The target is DNA primase from Planctomycetia.

Target sequence: MRRILELMDWQEVTCHGDQLRGPCPIHKSSSERSRSFSVNLNKNAYHCFGCGSKGNQLDLASEYFGLSLYQAAREVCQRTGIEVPIRGAFRR

Starting binder sequence: SELSPEEIEREIEEFIEAMNKQAENMSGKNAKELKEFLEKVRELVSRNPEARELFAEEIARIKPKYSSDDLFLAMLVTAAFIQEVFES

Predicted starting complex, target first:
């Protein structure tokens, strides 16, 4: 969850332990002081009470980038330096 | 392979269990898509010994490099790539 939020340059408005609130990056809240977007870092879960989007970190990445599940995972790995395998492509 | 047959089976089952656990917190659409992918992985590793060994070896190689969410993403991308290679 944290890496996804960092990629979005997302800023929390409130923080209580592992629970963060701030503007929704999906429906793009009109105010930077909005708290409609709720994140639990311990559970790797989000829920926007404005647009109703919810899920884990991969759901968030998929919604934010407008990509399929696997393409979103690949995009996050590439941007964060997590290894993306290329070795098997030459063994057809 | 540097893995025994028992180690290969363990790696595959641990991968499946870890992915299913992640699906519990996903949206219904994406959870279904992930579970359908896992069935394709099970079928591939069941019918193709080369894919089975490569899958287990690559998962075992990346596990110590990452933890928590990073590991989930790394394993998913690795599995998808192997599946794509052996289906083409």
């Amino acid at each position: 969850m944290r890496r996804i939020l960092e990629l979005m340059d997302w800023q929390e408005v409130t923080c209580h332990g592992d629970q963060l609130r701030g503007p929704c990056p999906i429906h793009k809240s009109s105010s930077e002081r909005s708290r409609s977007f709720s994140v639990n870092l311990n559970k790797n879960a989000y829920h926007c009470f404005g647009c109703g989007s919810k899920g884990n970190q991969l759901d968030l990445a998929s919604e934010y980038f407008g990509l399929s599940l696997y393409q979103a995972a690949r995009e996050v790995c590439q941007r964060t330096g997590i290894e993306v395998p290329i070795r098997g492509a030459f063994r057809r | 392979s540097e893995l025994s047959p028992e180690e290969i089976e363990r790696e595959i089952e641990e991968f499946i269990e870890a992915m299913n656990k992640q699906a519990e917190n996903m949206s219904g659409k994406n959870a279904k898509e992930l579970k359908e992918f896992l069935e394709k992985v099970r079928e591939l590793v069941s019918r193709n010994p080369e894919a089975r060994e490569l899958f287990a070896e690559e998962i075992a190689r990346i596990k110590p490099k990452y933890s928590s969410d990073d590991l989930f993403l790394a394993m998913l991308v690795t599995a998808a790539f192997i599946q794509e290679v052996f289906e083409s």

Every structure and change in binding described here is a model's prediction, presumably a fair guess, but not a measurement.

## D69A+F81E

In the starting binder, D69 hydrogen-bonds to the target's N44 and M1 backbone, while F81 rests against target P85 and I86. With D69A+F81E, computed binding is essentially unchanged, and the starting binder remains the parent sequence. A69 touches target Q57, and E81 forms salt bridges with target R74 and R87 and a hydrogen bond to Y70. These new contacts may offset those surrendered.

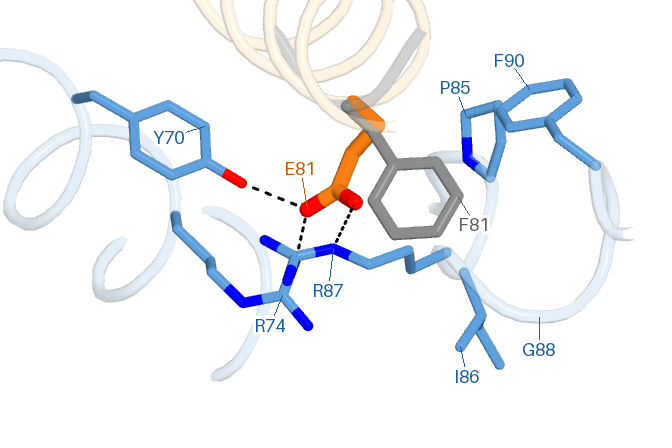
F81E near target Y70, R74, P85 and R87, with the old side chain gray, the new one orange and target residues blue. Only one of the repeated predictions is pictured each time, with dashes for its possible hydrogen bonds; some don't hold up in repeat predictions, and the text doesn't count them.

## E33R+L76E

Binder E33 lies against target L69, and L76 grazes target L58 and A73. The mutant shows a large predicted loss. R33 finds no lasting partner, E76 hydrogen-bonds to target Q57 beside L58, and the binder shifts position. A carboxylate is probably costly on this nonpolar surface, although either mutation could be responsible.

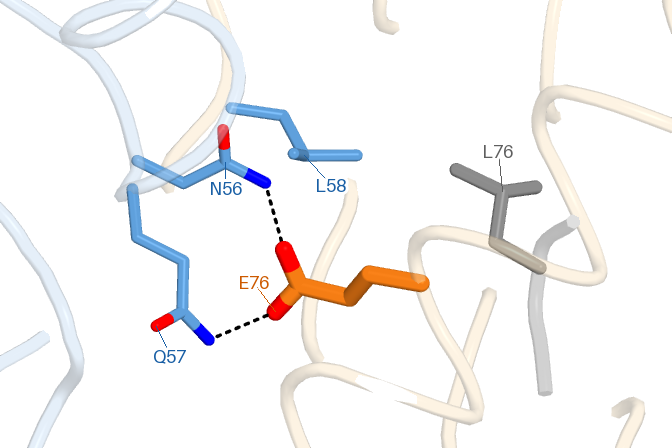
L76E near target N56, Q57 and L58, with the old binder superimposed on the new pose.

## F37K+R61K+D69Q+L76A

Binder F37 has no persistent contact, R61 pairs with target E83, D69 bonds to target M1 and N44, and L76 skims target L58 and A73. The calculation rates the mutant level with the parent sequence, which is retained. K61 loses the salt bridge and A76 stays marginal, but K37 reaches target Y70, and Q69 bonds to the target's L41 backbone and Q57. Gains and losses may cancel.

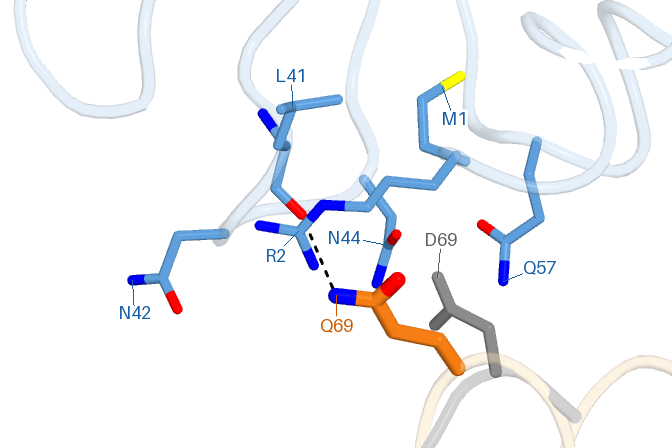
D69Q among target M1, L41, N44 and Q57.

## M26Y+L73I+L76V+F81D

Loop residue M26 contacts target N56 and L69. On binder helix 4, L73 meets target A73 and V76, L76 brushes target L58, and F81 covers target P85 and I86. Computed binding goes down. I73 keeps the leucine's partners, V76 meets target L58, and D81 engages target Y70 and R74. Y26 trades target L69 for D59, while neighboring binder S27 loses its hydrogen bonds to that aspartate, a plausible source of the decline.

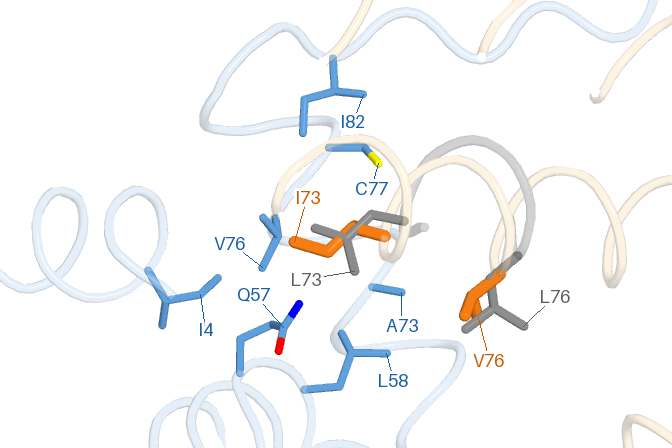
L73I+L76V facing target L58, A73 and V76.

## S27L+F72W

Binder S27 holds target D59 through backbone and side-chain hydrogen bonds, and F72 leans on target L58. This mutant is expected to be a weaker binder. L27 lies against target K54 and G55, and W72 against target Q57 and L58. Leucine has no hydroxyl to offer, and the added packing apparently cannot replace the bonds to target D59.

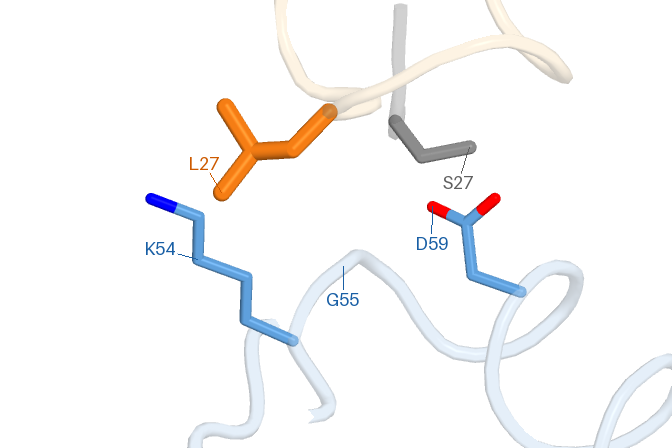
S27L beside target K54, G55 and D59.

## M26W+L34I+K65H+D69N

Binder M26 touches target N56 and L69, L34 just reaches that same leucine, K65 pairs with target E83, and D69 bonds to target M1 and N44. The combination is disfavored by the calculation. W26 adds contacts with target L58 and D59, and I34 settles against target L69. However, H65 loses the salt bridge, N69 keeps only target N44, and binder E33 leaves target L69. These losses may outweigh the extra packing.

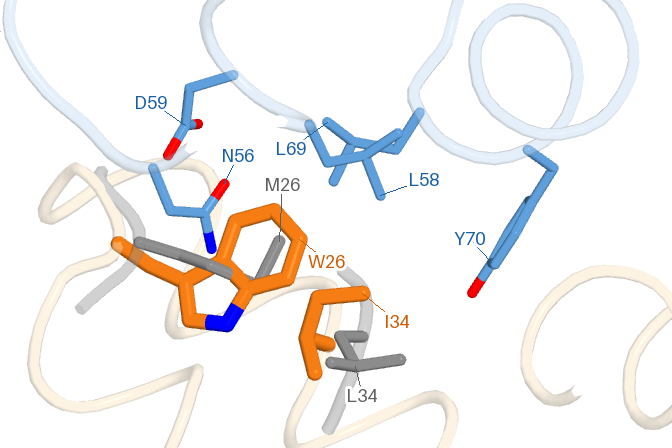
M26W+L34I around target N56, L58, D59 and L69.

## N25S+D69Q

Binder N25 shares a backbone hydrogen bond with target N56, while D69 bonds to target M1 and N44. Computed binding holds steady, and neither mutation is kept. S25 preserves the backbone bond and adds another to target N56, and Q69 bonds to target N44 and Q57. An interaction made through the main chain can plausibly survive a change of side chain.

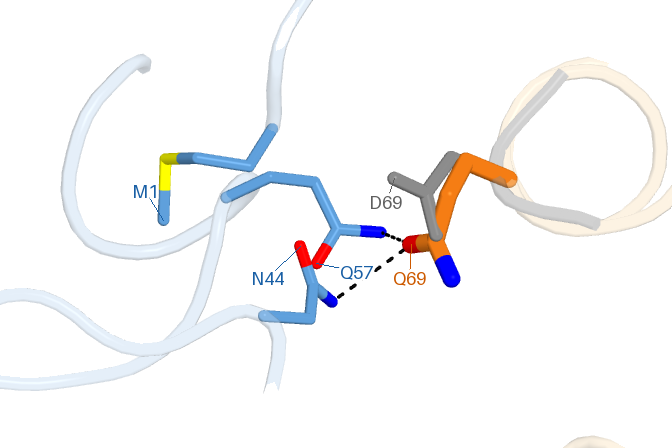
D69Q next to target M1, N44 and Q57.

## A18F+D69G

A18, on binder helix 1, has no regular target partner, whereas D69 bonds to target M1 and N44. The result is a predicted gain, and this mutant becomes the parent sequence. G69 hydrogen-bonds through its backbone to target Q57, while F18 makes no lasting contact. Glycine may allow a closer approach, or phenylalanine may act within the binder's fold; the contacts do not settle which.

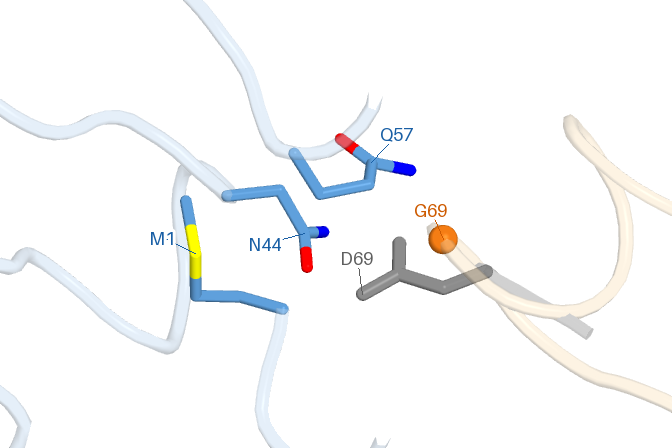
D69G with target M1, N44 and Q57.

## N30V+Y66F

Binder N30 hydrogen-bonds to target D59 and touches L69, while Y66 lies along target I82 and E83, bonding to the latter's backbone. Computed binding goes down sharply. V30 contacts target L58 and L69, and F66 stays on target I82, but both hydrogen bonds disappear. Nonpolar contact alone seems insufficient at one or both sites.

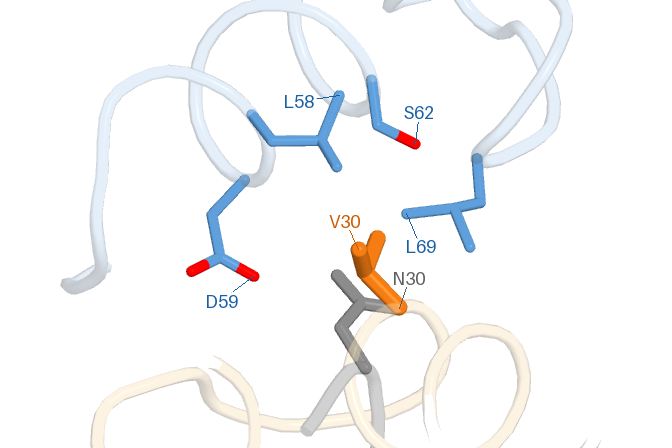
N30V near target L58, D59 and L69.

## N30M+E58W+D70I+F81L

Binder N30 bonds to target D59, E58 touches target F90, D70 pairs with target R3, and F81 spans target P85, R87 and F90. A weaker binder is expected. All four replacements find packing partners: M30 at target L58, D59 and L69, W58 at target P85, I70 at target R3 and I82, and L81 at target P85 and F90. The likely cost is that target D59 loses a hydrogen bond and R3 a countercharge.

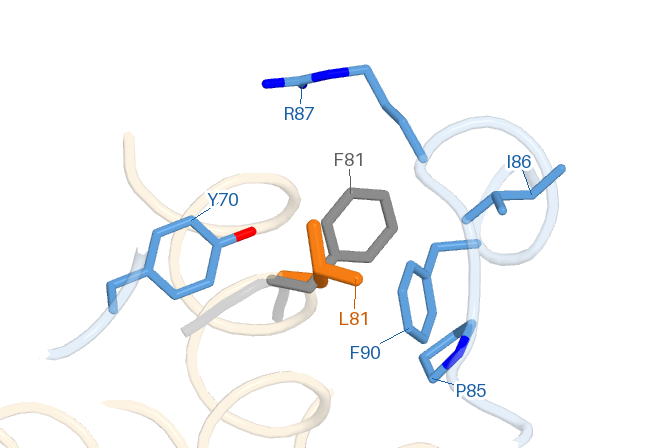
F81L alongside target P85, R87 and F90.

## R61Y+K65Y+G69T+F81W

Binder R61 and K65 both pair with target E83, G69 bonds to target Q57, and F81 contacts target P85, R87 and F90. The mutations bring a predicted loss. T69 retains the backbone bond, but neither tyrosine holds the target, and W81 rests only on target I86. The missing salt bridges and reduced packing around target F90 could both contribute.

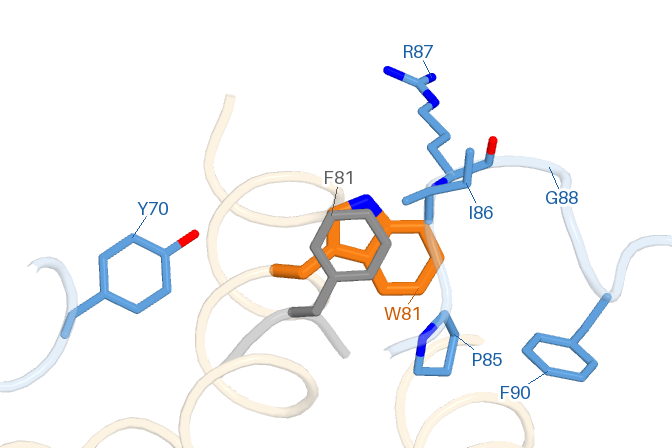
F81W near target P85, I86, R87 and F90.

## Q22F+M26E+E58L+A74V

Binder M26 sits against target N56 and L69, and E58 against target F90. Q22 only skims target N56, as A74 does target C77 and I82. The calculation strongly disfavors this mutant and cannot place it reliably, so no new contacts can be read. One possibility is repulsion between E26 and nearby target D59.

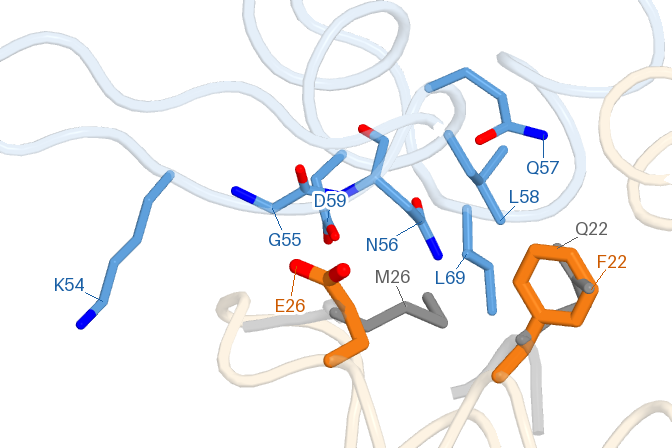
Q22F+M26E with target N56, L58, D59 and L69.

## L54V+F55L+F81M+V85Y

Target F90 is contacted by binder L54, faintly by V85, and by F81, which also meets target P85 and R87. Binder F55 has no consistent partner. Computed binding goes up, and all four mutations enter the parent sequence. V54 keeps target F90, M81 runs along target P85, I86, R87 and F90, and Y85 reaches target G88, F90 and R92; L55 remains unengaged. Broader coverage of the target's C-terminal segment probably helps, though no single mutation can be credited.

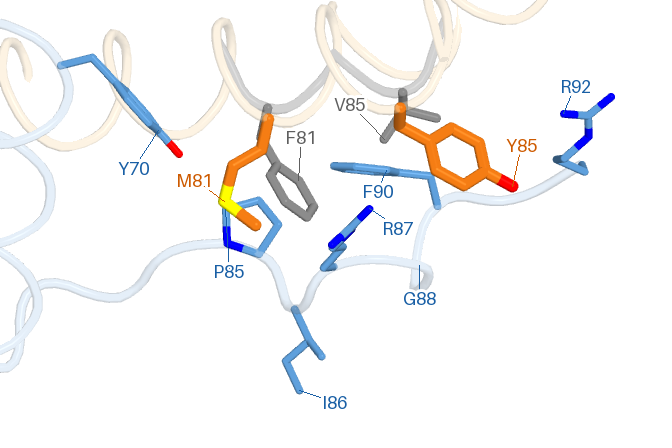
F81M+V85Y along target P85, I86, R87, F90 and R92.

## N30D+E33N+V77L+Y85G

Binder N30 bonds to target D59, E33 now grazes target L69, V77 meets target A73, R74 and V84, and Y85 covers target G88, F90 and R92. This mutant is expected to be a much weaker binder. N33 stays peripheral and L77 adds target Y70 and C77, but D30 puts a negative charge beside target D59, and G85 merely brushes target R91. Repulsion and the missing aromatic ring are the likeliest causes.

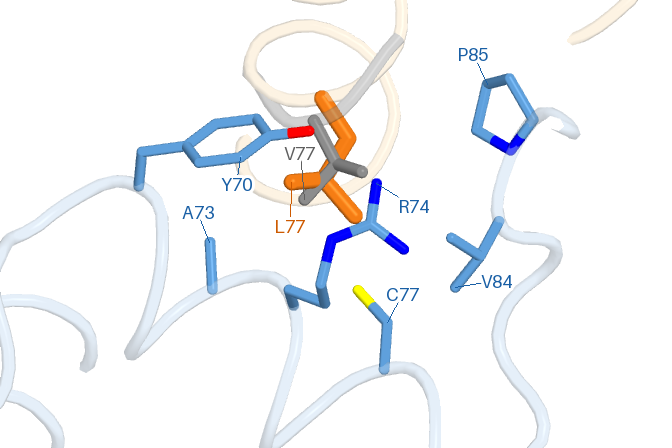
V77L facing target Y70, A73, R74, C77 and V84.

## E58D+D70N

Binder E58 touches target F90, while D70 forms a salt bridge with target R3 and lies against I82. Computed binding falls. D58 contacts target P85 and pairs with R87, but N70 keeps only target I82, and binder M81 leaves target F90. The new salt bridge apparently does not repay these losses.

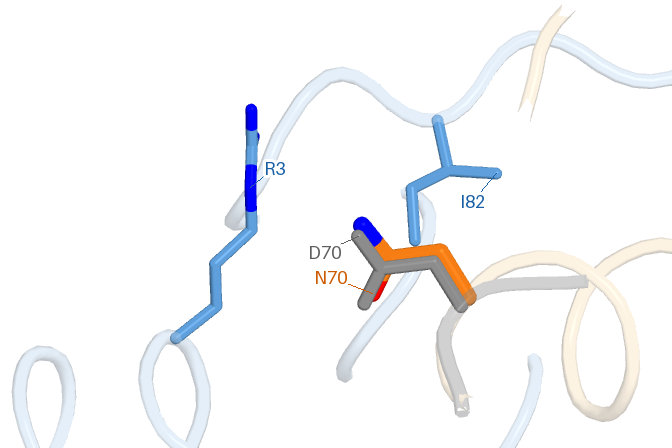
D70N beside target R3 and I82.

## E58N+M81Q

Binder E58 and M81 share target F90, and M81 also follows target P85 through R87. No appreciable change is predicted, so the parent sequence stands. N58 makes only glancing contacts, and Q81 retains just target F90. This suggests that contact with the aromatic ring matters more than the methionine's wider reach.

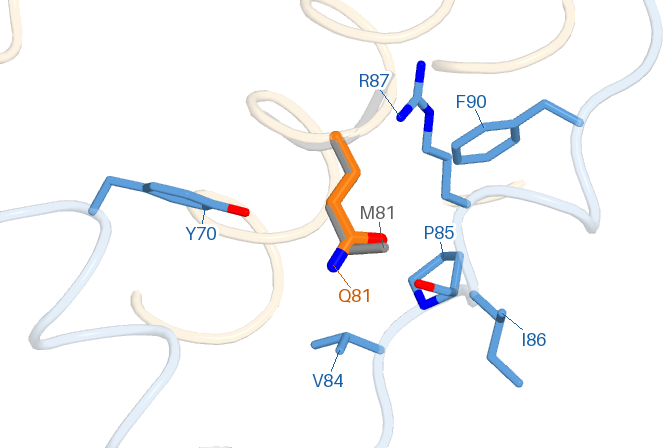
M81Q near target P85, I86, R87 and F90.

## F72S+L73I

Binder F72 and L73 both touch target L58, and L73 also meets target A73 and V76. The pair is favored by the calculation and is kept. S72 hydrogen-bonds to target Q57, and I73 fits among target I4, A73, V76 and I82. Binder G69 loses its backbone bond, but Q22 now bonds to target N56 and Q57, and M26 reaches target L58. Removing the ring may let these residues close in, although neither mutation is tested alone.

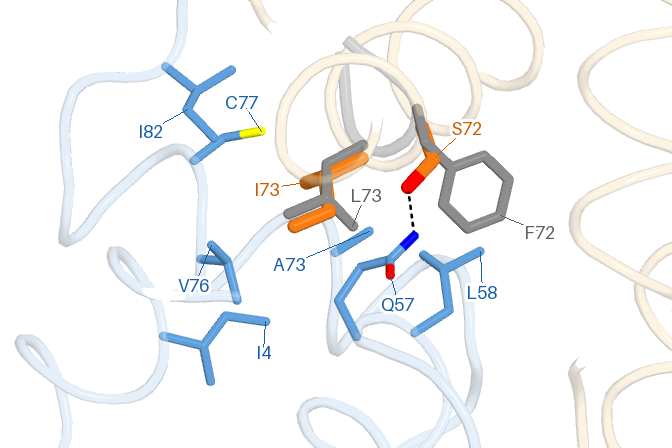
F72S+L73I among target I4, Q57, L58, A73, V76 and I82.

## What the target favors

The best design carries A18F+L54V+F55L+D69G+F72S+L73I+F81M+V85Y. It is expected to be a much stronger binder than the starting sequence, and its interface is modelled with confidence.

Final binder sequence: SELSPEEIEREIEEFIEFMNKQAENMSGKNAKELKEFLEKVRELVSRNPEAREVLAEEIARIKPKYSSGDLSIAMLVTAAMIQEYFES

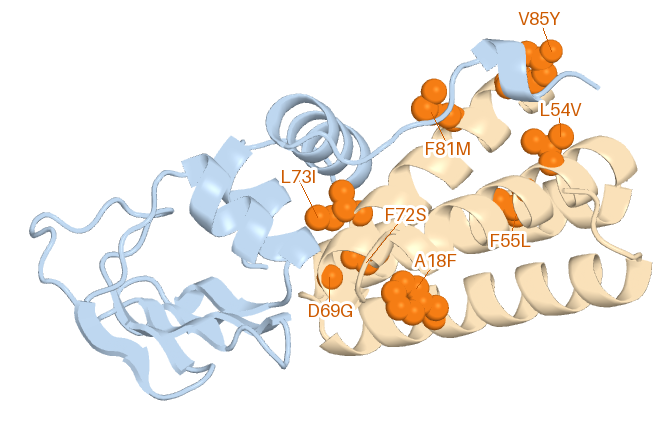
The final complex, with the target pale blue, the binder pale orange and side chains that differ from the start as orange spheres.

The predictions favor a nonpolar center flanked by matched polar groups, though combined mutations leave individual roles inferred. On binder helix 4, aliphatic I73, L76 and V77 cover the surface around target A73. V54, M81, I82 and aromatic Y85 gather around target F90, with position 81 also tolerating a polar side chain. Small residues at binder positions 69 and 72 suit the region around target Q57.

Among polar contacts, the calculation prefers the hydrogen-bond donors S27 and N30 at target D59, with flexible M26 alongside, and acidic D70 at target R3. Target E83 is served by binder Y66 and by basic K65 and R61, the last apparently dispensable. The changes to avoid, on these predictions, are acidic residues at binder positions 26, 30 and 76, removal of the side chain at 85, and trading the polar anchors for hydrophobic bulk.